The target is a bacterial mRNA interferase.

Target sequence: MNRGDVYWVNLDPTTGSEINKLRPCVLVGATPINQARRTVVVVPLSTSATARPPITISVSCLGKQVTAVCDQIRTVDKSRLKNVAGSLSDKDLNALDDGLRQILCL

Starting minibinder sequence: SAYDRRILREIARNRDGIAALLGEIPPGIARDAREIIRQLDRILRRGISPRYTRRDLEDLKESAEDMLSTARVRAAEARARRANQ

Backbone model:
Amino acid sequence: MNRGDVYWVNLDPTTGSEINKLRPCVLVGATPINQARRTVVVVPLSTSATARPPITISVSCLGKQVTAVCDQIRTVDKSRLKNVAGSLSDKDLNALDDGLRQILCL
Amino acid sequence: SAYDRRILREIARNRDGIAALLGEIPPGIARDAREIIRQLDRILRRGISPRYTRRDLEDLKESAEDMLSTARVRAAEARARRANQ
Repeated sequence: MNRGDVYWVNLDPTTGSEINKLRPCVLVGATPINQARRTVVVVPLSTSATARPPITISVSCLGKQVTAVCDQIRTVDKSRLKNVAGSLSDKDLNALDDGLRQILCL
Repeated sequence: SAYDRRILREIARNRDGIAALLGEIPPGIARDAREIIRQLDRILRRGISPRYTRRDLEDLKESAEDMLSTARVRAAEARARRANQ
């Protein structure tokens, strides 16, 4: 479970929804922490969100352009992680890092 | 509505595309794909319903599109690996 890997993750339904949603999410936590703890930190990917840095960042994954929704950064239990779907390029992970630094005031 | 019916047709198309690739992708991804297919089949059987919000339909369409893209990439990688051996 490396930083920048993209997993299919079983996210909780949004408010008012009955449907669990299997969504691609990128791991943004440090690799040693991902390995040591029961939870991991992820940023979900979306095709419906418009990229508007720093809040939403366009990245290439899954054979297409998708949008990393940085303000939906969250922890998830490892039991919610399904299979690896891919990984971000270094360029895209750097862009995501810049977005996260800005919205988190780091 | 016409919008909702169009989304359901897209979901059905993507569902069939994913199903056609199940034998060509790694078993782990195939299990995830089958889970998505089950969710898509549930909404396709029920049709448009007050219990499903428009956001639910859009989220399911998005999941189907992303899984179809994933399956295509993983199937192409498997083909390329065999060709290089």

All structures here are computed, and the effect of each sequence change is inferred from those predictions rather than measured.

The first variant makes the binder replacements D32L and R51H. D32, on helix 2, lies against the target's K82 and N83 and hydrogen-bonds to N83, while the loop residue R51 forms a salt bridge with target E18. The variant's predicted grip is about as tight as before, so the starting sequence remains the working design. L32 gives up the hydrogen bonds but reaches target W8 and L22, and H51 finds no lasting partner. New nonpolar contact may offset the lost polar interactions.

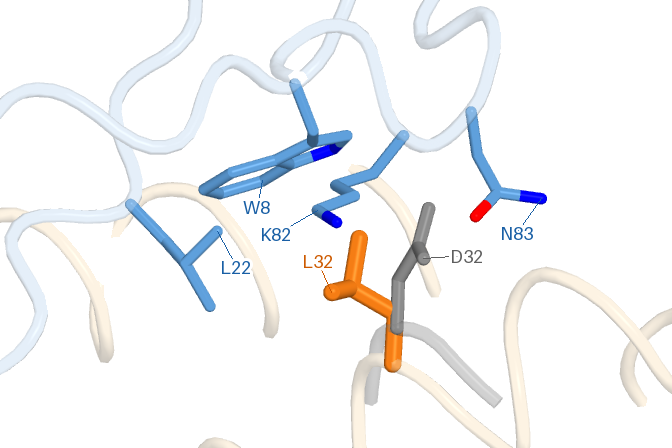
D32L, with the old side chain in gray, the new one in orange, and target W8, L22, K82 and N83 in blue. Dashes in these pictures mark polar contacts in a single prediction; the description keeps to bonds found in a majority of the models.

Next come T53L and S63H. In the binder's loop, T53 only grazes target G16, whereas S63, on helix 3, hydrogen-bonds to target R23 and the backbone of L22. I'd call this pair a heavy loser for predicted binding. The binder can no longer be placed reliably. I suspect histidine is too bulky for a site so near the target's backbone, though T53L may contribute.

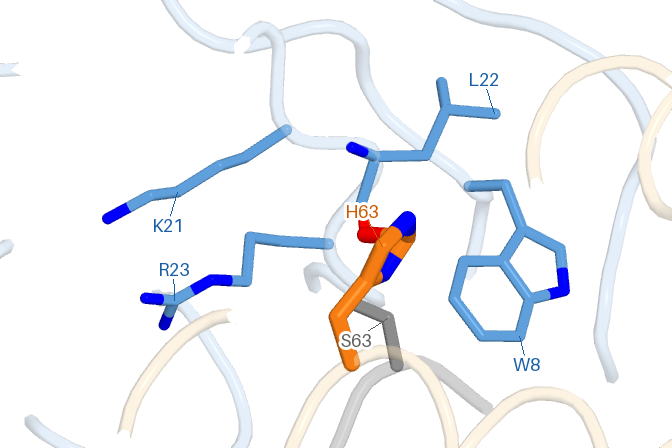
S63H beside target W8, K21, L22 and R23.

D32E lengthens the acid that bonds to target N83, and M67L changes a helix 3 methionine resting on target W8. The modelled interaction suffers badly. There is no trustworthy pose to inspect, but both replacements conserve chemical character, which suggests that length or shape matters at one or both sites.

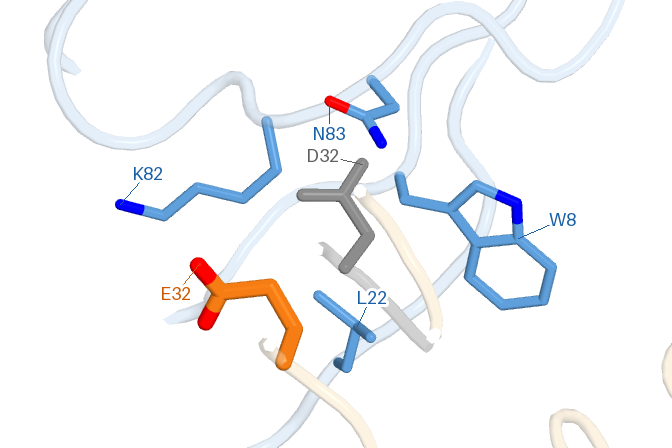
D32E with target W8, L22, K82 and N83.

R46W and M67W put tryptophans at a helix 2 position with no persistent target contact and at the methionine against target W8. The predicted outcome is a greatly destabilized complex, with no dependable binding geometry. Crowding of W8 by the large ring at binder position 67 is plausible, although that replacement isn't tested alone.

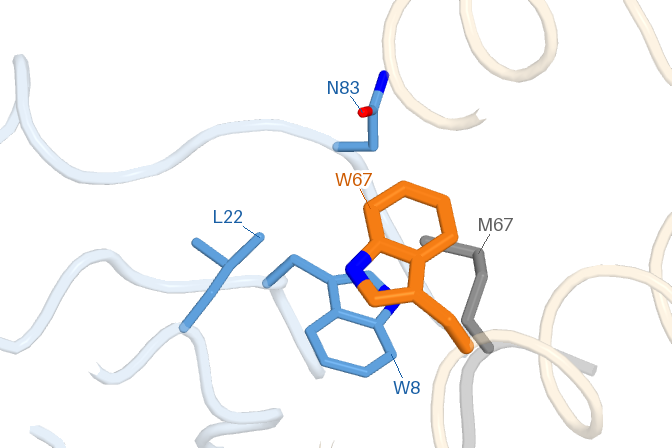
M67W near target W8, L22 and N83.

I29L alters a binder loop residue that brushes target N83 and V84, while D32E again extends the aspartate against target K82 and N83. This variant's computed grip is looser than before, and its placement is uncertain. Both variants containing D32E lose ground, so the longer acid may fit poorly, but each has a second replacement that could be responsible.

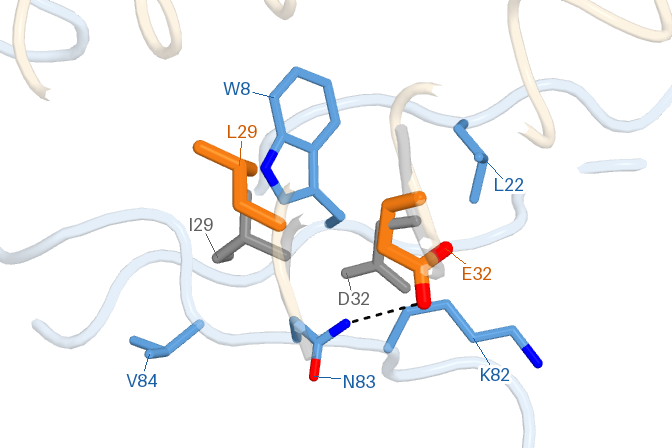
D32E and I29L among target W8, L22, K82, N83 and V84.

E35K and D59R reverse two binder charges. E35, on helix 2, lightly touches target L22 and K82, and D59, on helix 3, makes a salt bridge with target K21. I'd call the combination a major loser for modelled binding. No reliable pose emerges, but repulsion is a reasonable guess, since both replacements put positive charge near a target lysine.

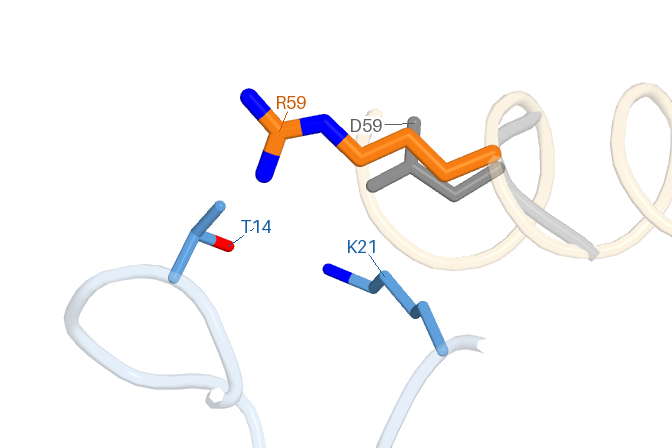
D59R, with the variant laid onto the working design's pose, near target T14 and K21.

I29W enlarges the loop residue skirting target N83 and V84, and E62D shortens a well-connected glutamate on helix 3. That glutamate pairs with target R23 and hydrogen-bonds to target S46, T47 and S48. The predicted interaction suffers, and the binder's position becomes unclear. Either the added bulk or the shorter reach could account for it.

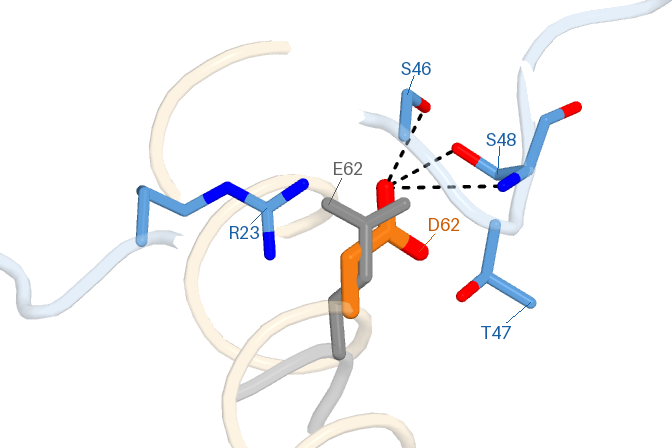
E62D facing target R23, S46, T47 and S48.

D32P replaces the aspartate bonded to target N83. It comes with D56T on helix 3, where D56 hydrogen-bonds to target S17, leans on I19 and pairs with K21. The computed outcome is a less stable complex. P32 still touches N83 but without hydrogen bonds, T56 hardly reaches I19, and binder I36 comes away from target W8. Proline may disturb how helix 2 sits, though I can't separate that from the losses at position 56.

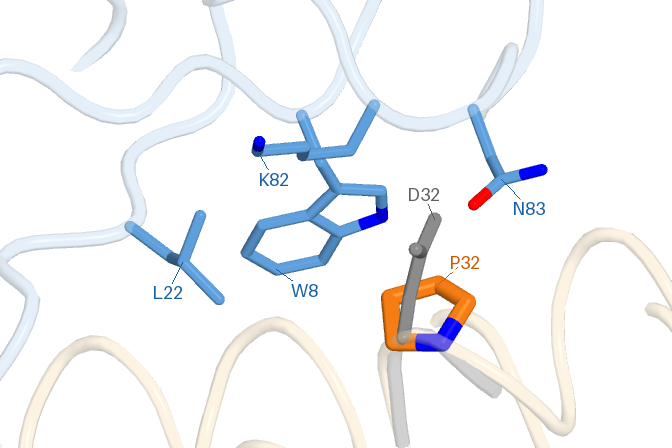
D32P alongside target W8, L22, K82 and N83.

R51E reverses the charge paired with target E18, and E62D again shortens the acid spanning target R23 and S46 through S48. The predicted grip is essentially no tighter or looser. E51 has no stable contact, and D62 loses the salt bridge while hydrogen-bonding to S48 and, through its own backbone, to R23. Binder Q39 gains packing against target I19 and N20, which may compensate. Since E62D is tolerable here, I29W becomes the likelier cause of the earlier loss.

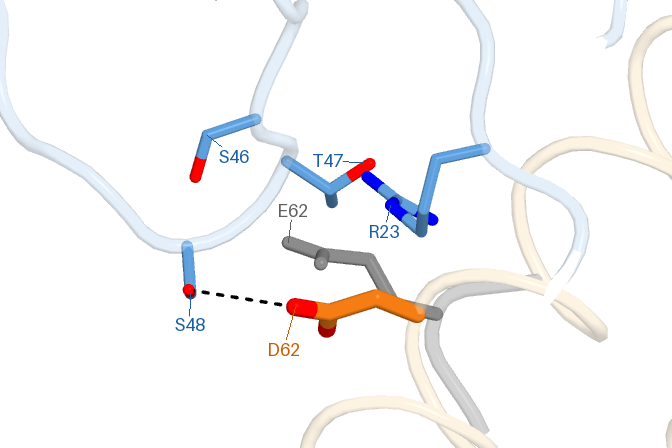
E62D and the target's R23, S46, T47 and S48.

D32N removes the charge beside target K82 and N83, and S63A removes the hydroxyl at the position bonded to target L22 and R23. I'd expect this pair to be a severe loser for binding. The prediction settles on no convincing arrangement. Because position 32 has already tolerated an uncharged leucine, I lean toward the missing hydroxyl as the explanation.

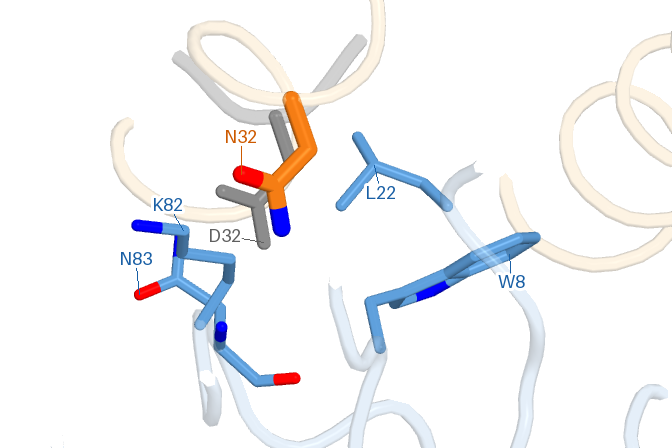
D32N next to target W8, L22, K82 and N83.

I36L reshapes a helix 2 side chain nestled against target W8 and L22, and R51D replaces the partner of target E18. The modelled interaction is largely unaffected. L36 keeps only a glancing contact with L22, and D51 sits near the like-charged E18. Both look unfavorable, but a new salt bridge from binder E35 to target K82 may make up the difference. The R51 salt bridge again appears dispensable.

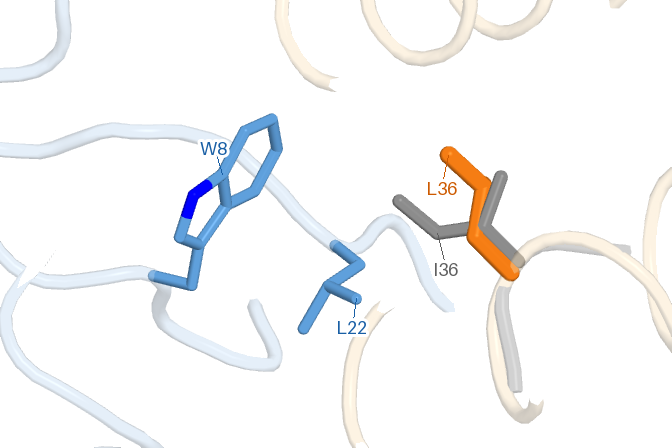
I36L with target W8 and L22.

Still on the starting sequence, R31D reverses a helix 2 charge with no regular target partner, and D56Q replaces the acid touching target S17, I19 and K21. The predicted outcome is a more stable complex, and both replacements enter the working design. Neither new residue contacts the target steadily, so their own contacts don't explain the gain. Binder E35 now engages target N20 and K82, although binder E62 loses some contacts. Perhaps a more negative helix 2 suits the surface around K82.

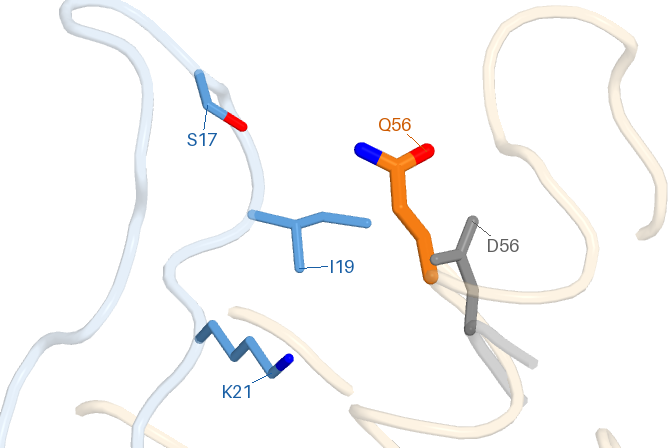
D56Q near target S17, I19 and K21.

On helix 3, M67G strips away the side chain lying on target W8, and V73I enlarges one that skims target L62 and G63. The expected grip is far looser than the working design's, and no credible pose remains. Glycine would both remove packing and weaken the helix. Every replacement of M67 has accompanied a large loss, which points to the methionine without isolating it.

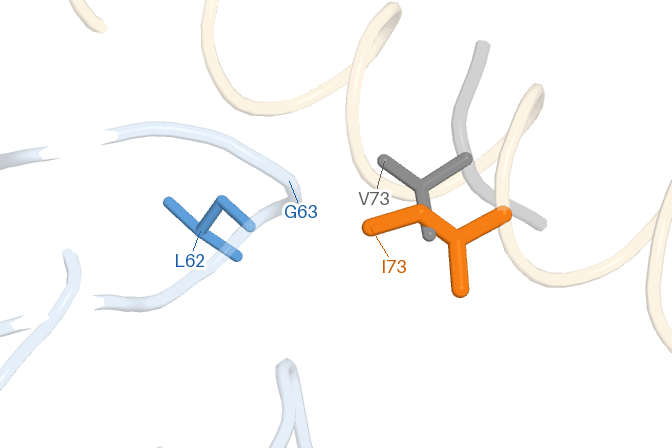
V73I beside target L62 and G63.

S63I and E65I add two isoleucines to helix 3, replacing the serine bonded to target L22 and R23 and a glutamate marginally touching target T47 and K64. I'd call this a loser for predicted binding. I63 rests against R23 without the hydrogen bonds, and I65 only brushes K64. As with histidine and alanine, the absence of a hydroxyl at position 63 is a likely cost.

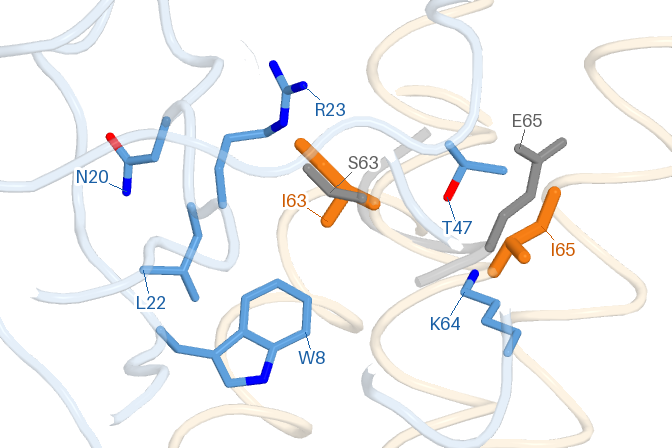
S63I and E65I among target W8, N20, L22, R23, T47 and K64.

I36V trims the isoleucine against target W8 and L22, while R51Y removes the charge paired with target E18. The computed interaction suffers. V36 scarcely reaches L22, Y51 has no settled contact, and binder E35 loses its salt bridge to target K82. Leucine at position 36 also lost packing, but that variant gained this salt bridge, which may explain why it fared better.

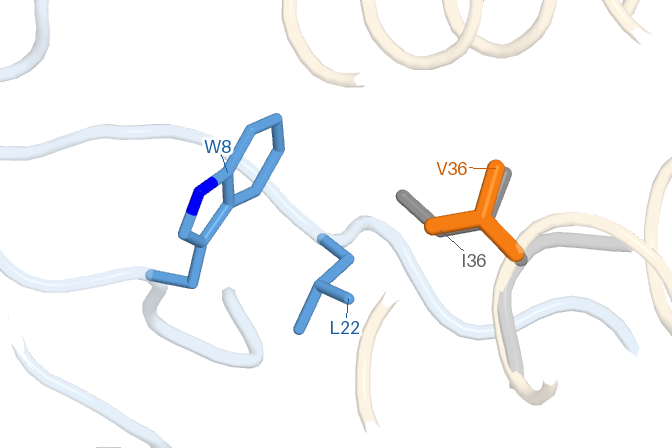
I36V facing target W8 and L22.

I37L changes a helix 2 residue with no sustained target contact, and S63T adds a methyl group to the serine bonded to target L22 and R23. The modelled outcome is a stabilized complex, so both join the working design. T63 keeps the hydrogen bonds and adds packing against target W8 and L22, while L37 stays out of contact. Threonine's combination of hydroxyl and nonpolar surface is the likely benefit, though L37 could help within the binder.

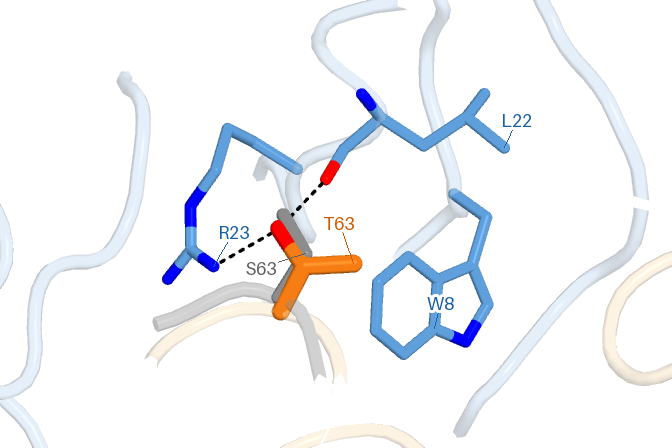
S63T with target W8, L22 and R23.

G17R replaces a helix 1 glycine that has no steady contact, and I29D puts an acid where isoleucine grazes target W8, N83, V84 and A85. The predicted grip is much tighter, and the working design takes both. R17 doesn't engage the target and D29 only brushes N83, but the neighboring contacts rearrange. Binder D31 and D32 now bond to N83 through their backbones, and the D32 side chain trades its hydrogen bonds for packing on W8. Aspartate may reorganize the entry to helix 2, while arginine may steady helix 1.

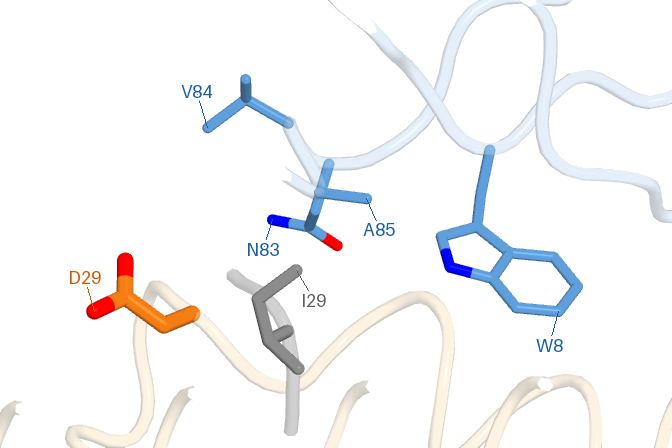
I29D near target W8, N83, V84 and A85.

D29L replaces the acid just touching target N83, and T63S takes the methyl from the threonine that meets target W8 and bonds to L22 and R23. I'd call this a big loser for predicted binding. S63 keeps only its bond to the L22 backbone, and L29 makes faint contact with W8. The backbone bonds from binder D31 and D32 to N83 disappear even though R17 remains. That ties the rearrangement more plausibly to D29, although either replacement could contribute to the loss.

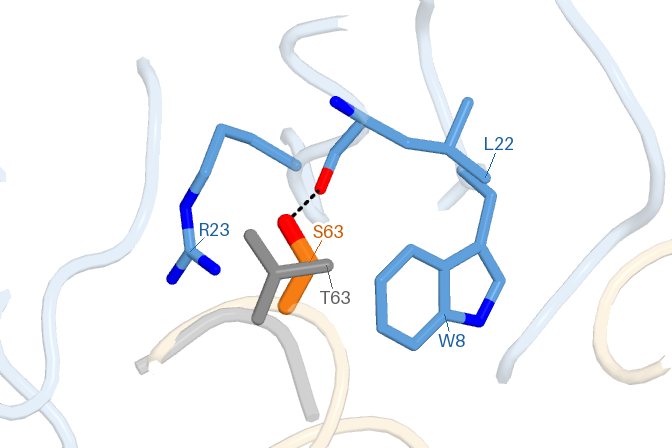
T63S beside target W8, L22 and R23.

The best design overall carries G17R, I29D, R31D, I37L, D56Q and S63T, and is predicted to bind far better than the start, with a confidently modelled interface.

Final sequence: SAYDRRILREIARNRDRIAALLGEIPPGDADDAREILRQLDRILRRGISPRYTRRQLEDLKETAEDMLSTARVRAAEARARRANQ

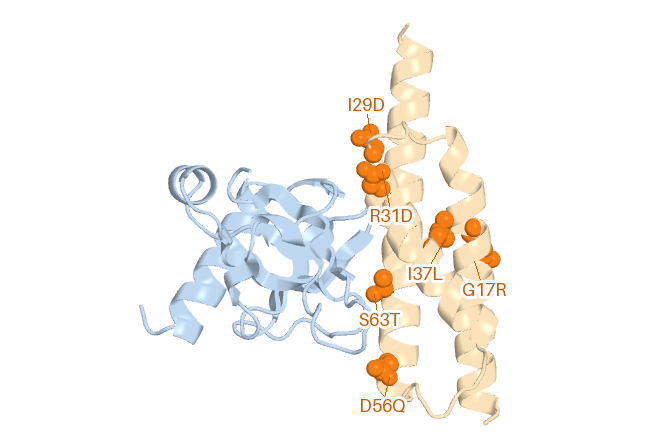
The whole final complex, with the target in pale blue, the binder in pale orange, and side chains that differ from the start as orange spheres.

The predictions favor a binder whose helices 2 and 3 fit closely around target W8 and L22. That means methionine at binder position 67, isoleucine at 36, where leucine is tolerated, and a small hydroxyl-bearing residue at 63, preferably threonine. Binder T70 also packs against W8 and hydrogen-bonds to it. Nearby, binder Q39, I43, Y52, Q56 and L60 gather around target I19.

Around this center, the predictions favor acids facing the target's basic residues: binder E35 meets target K82, binder E62 meets R23, and binder D66 meets R23 and K64. Aspartates at binder positions 29, 31 and 32 accompany backbone hydrogen bonding to target N83. Binder R46 and R51 pair with target E18, although position 51 seems permissive.

The changes to avoid are losing the hydroxyl at binder position 63, replacing M67, shrinking I36, putting leucine or tryptophan at 29, putting glutamate or proline at 32, and making 35 and 59 positive. Because the replacements all come in pairs, these preferences are inferences, firmest at positions 29, 63 and 67, where several variants agree.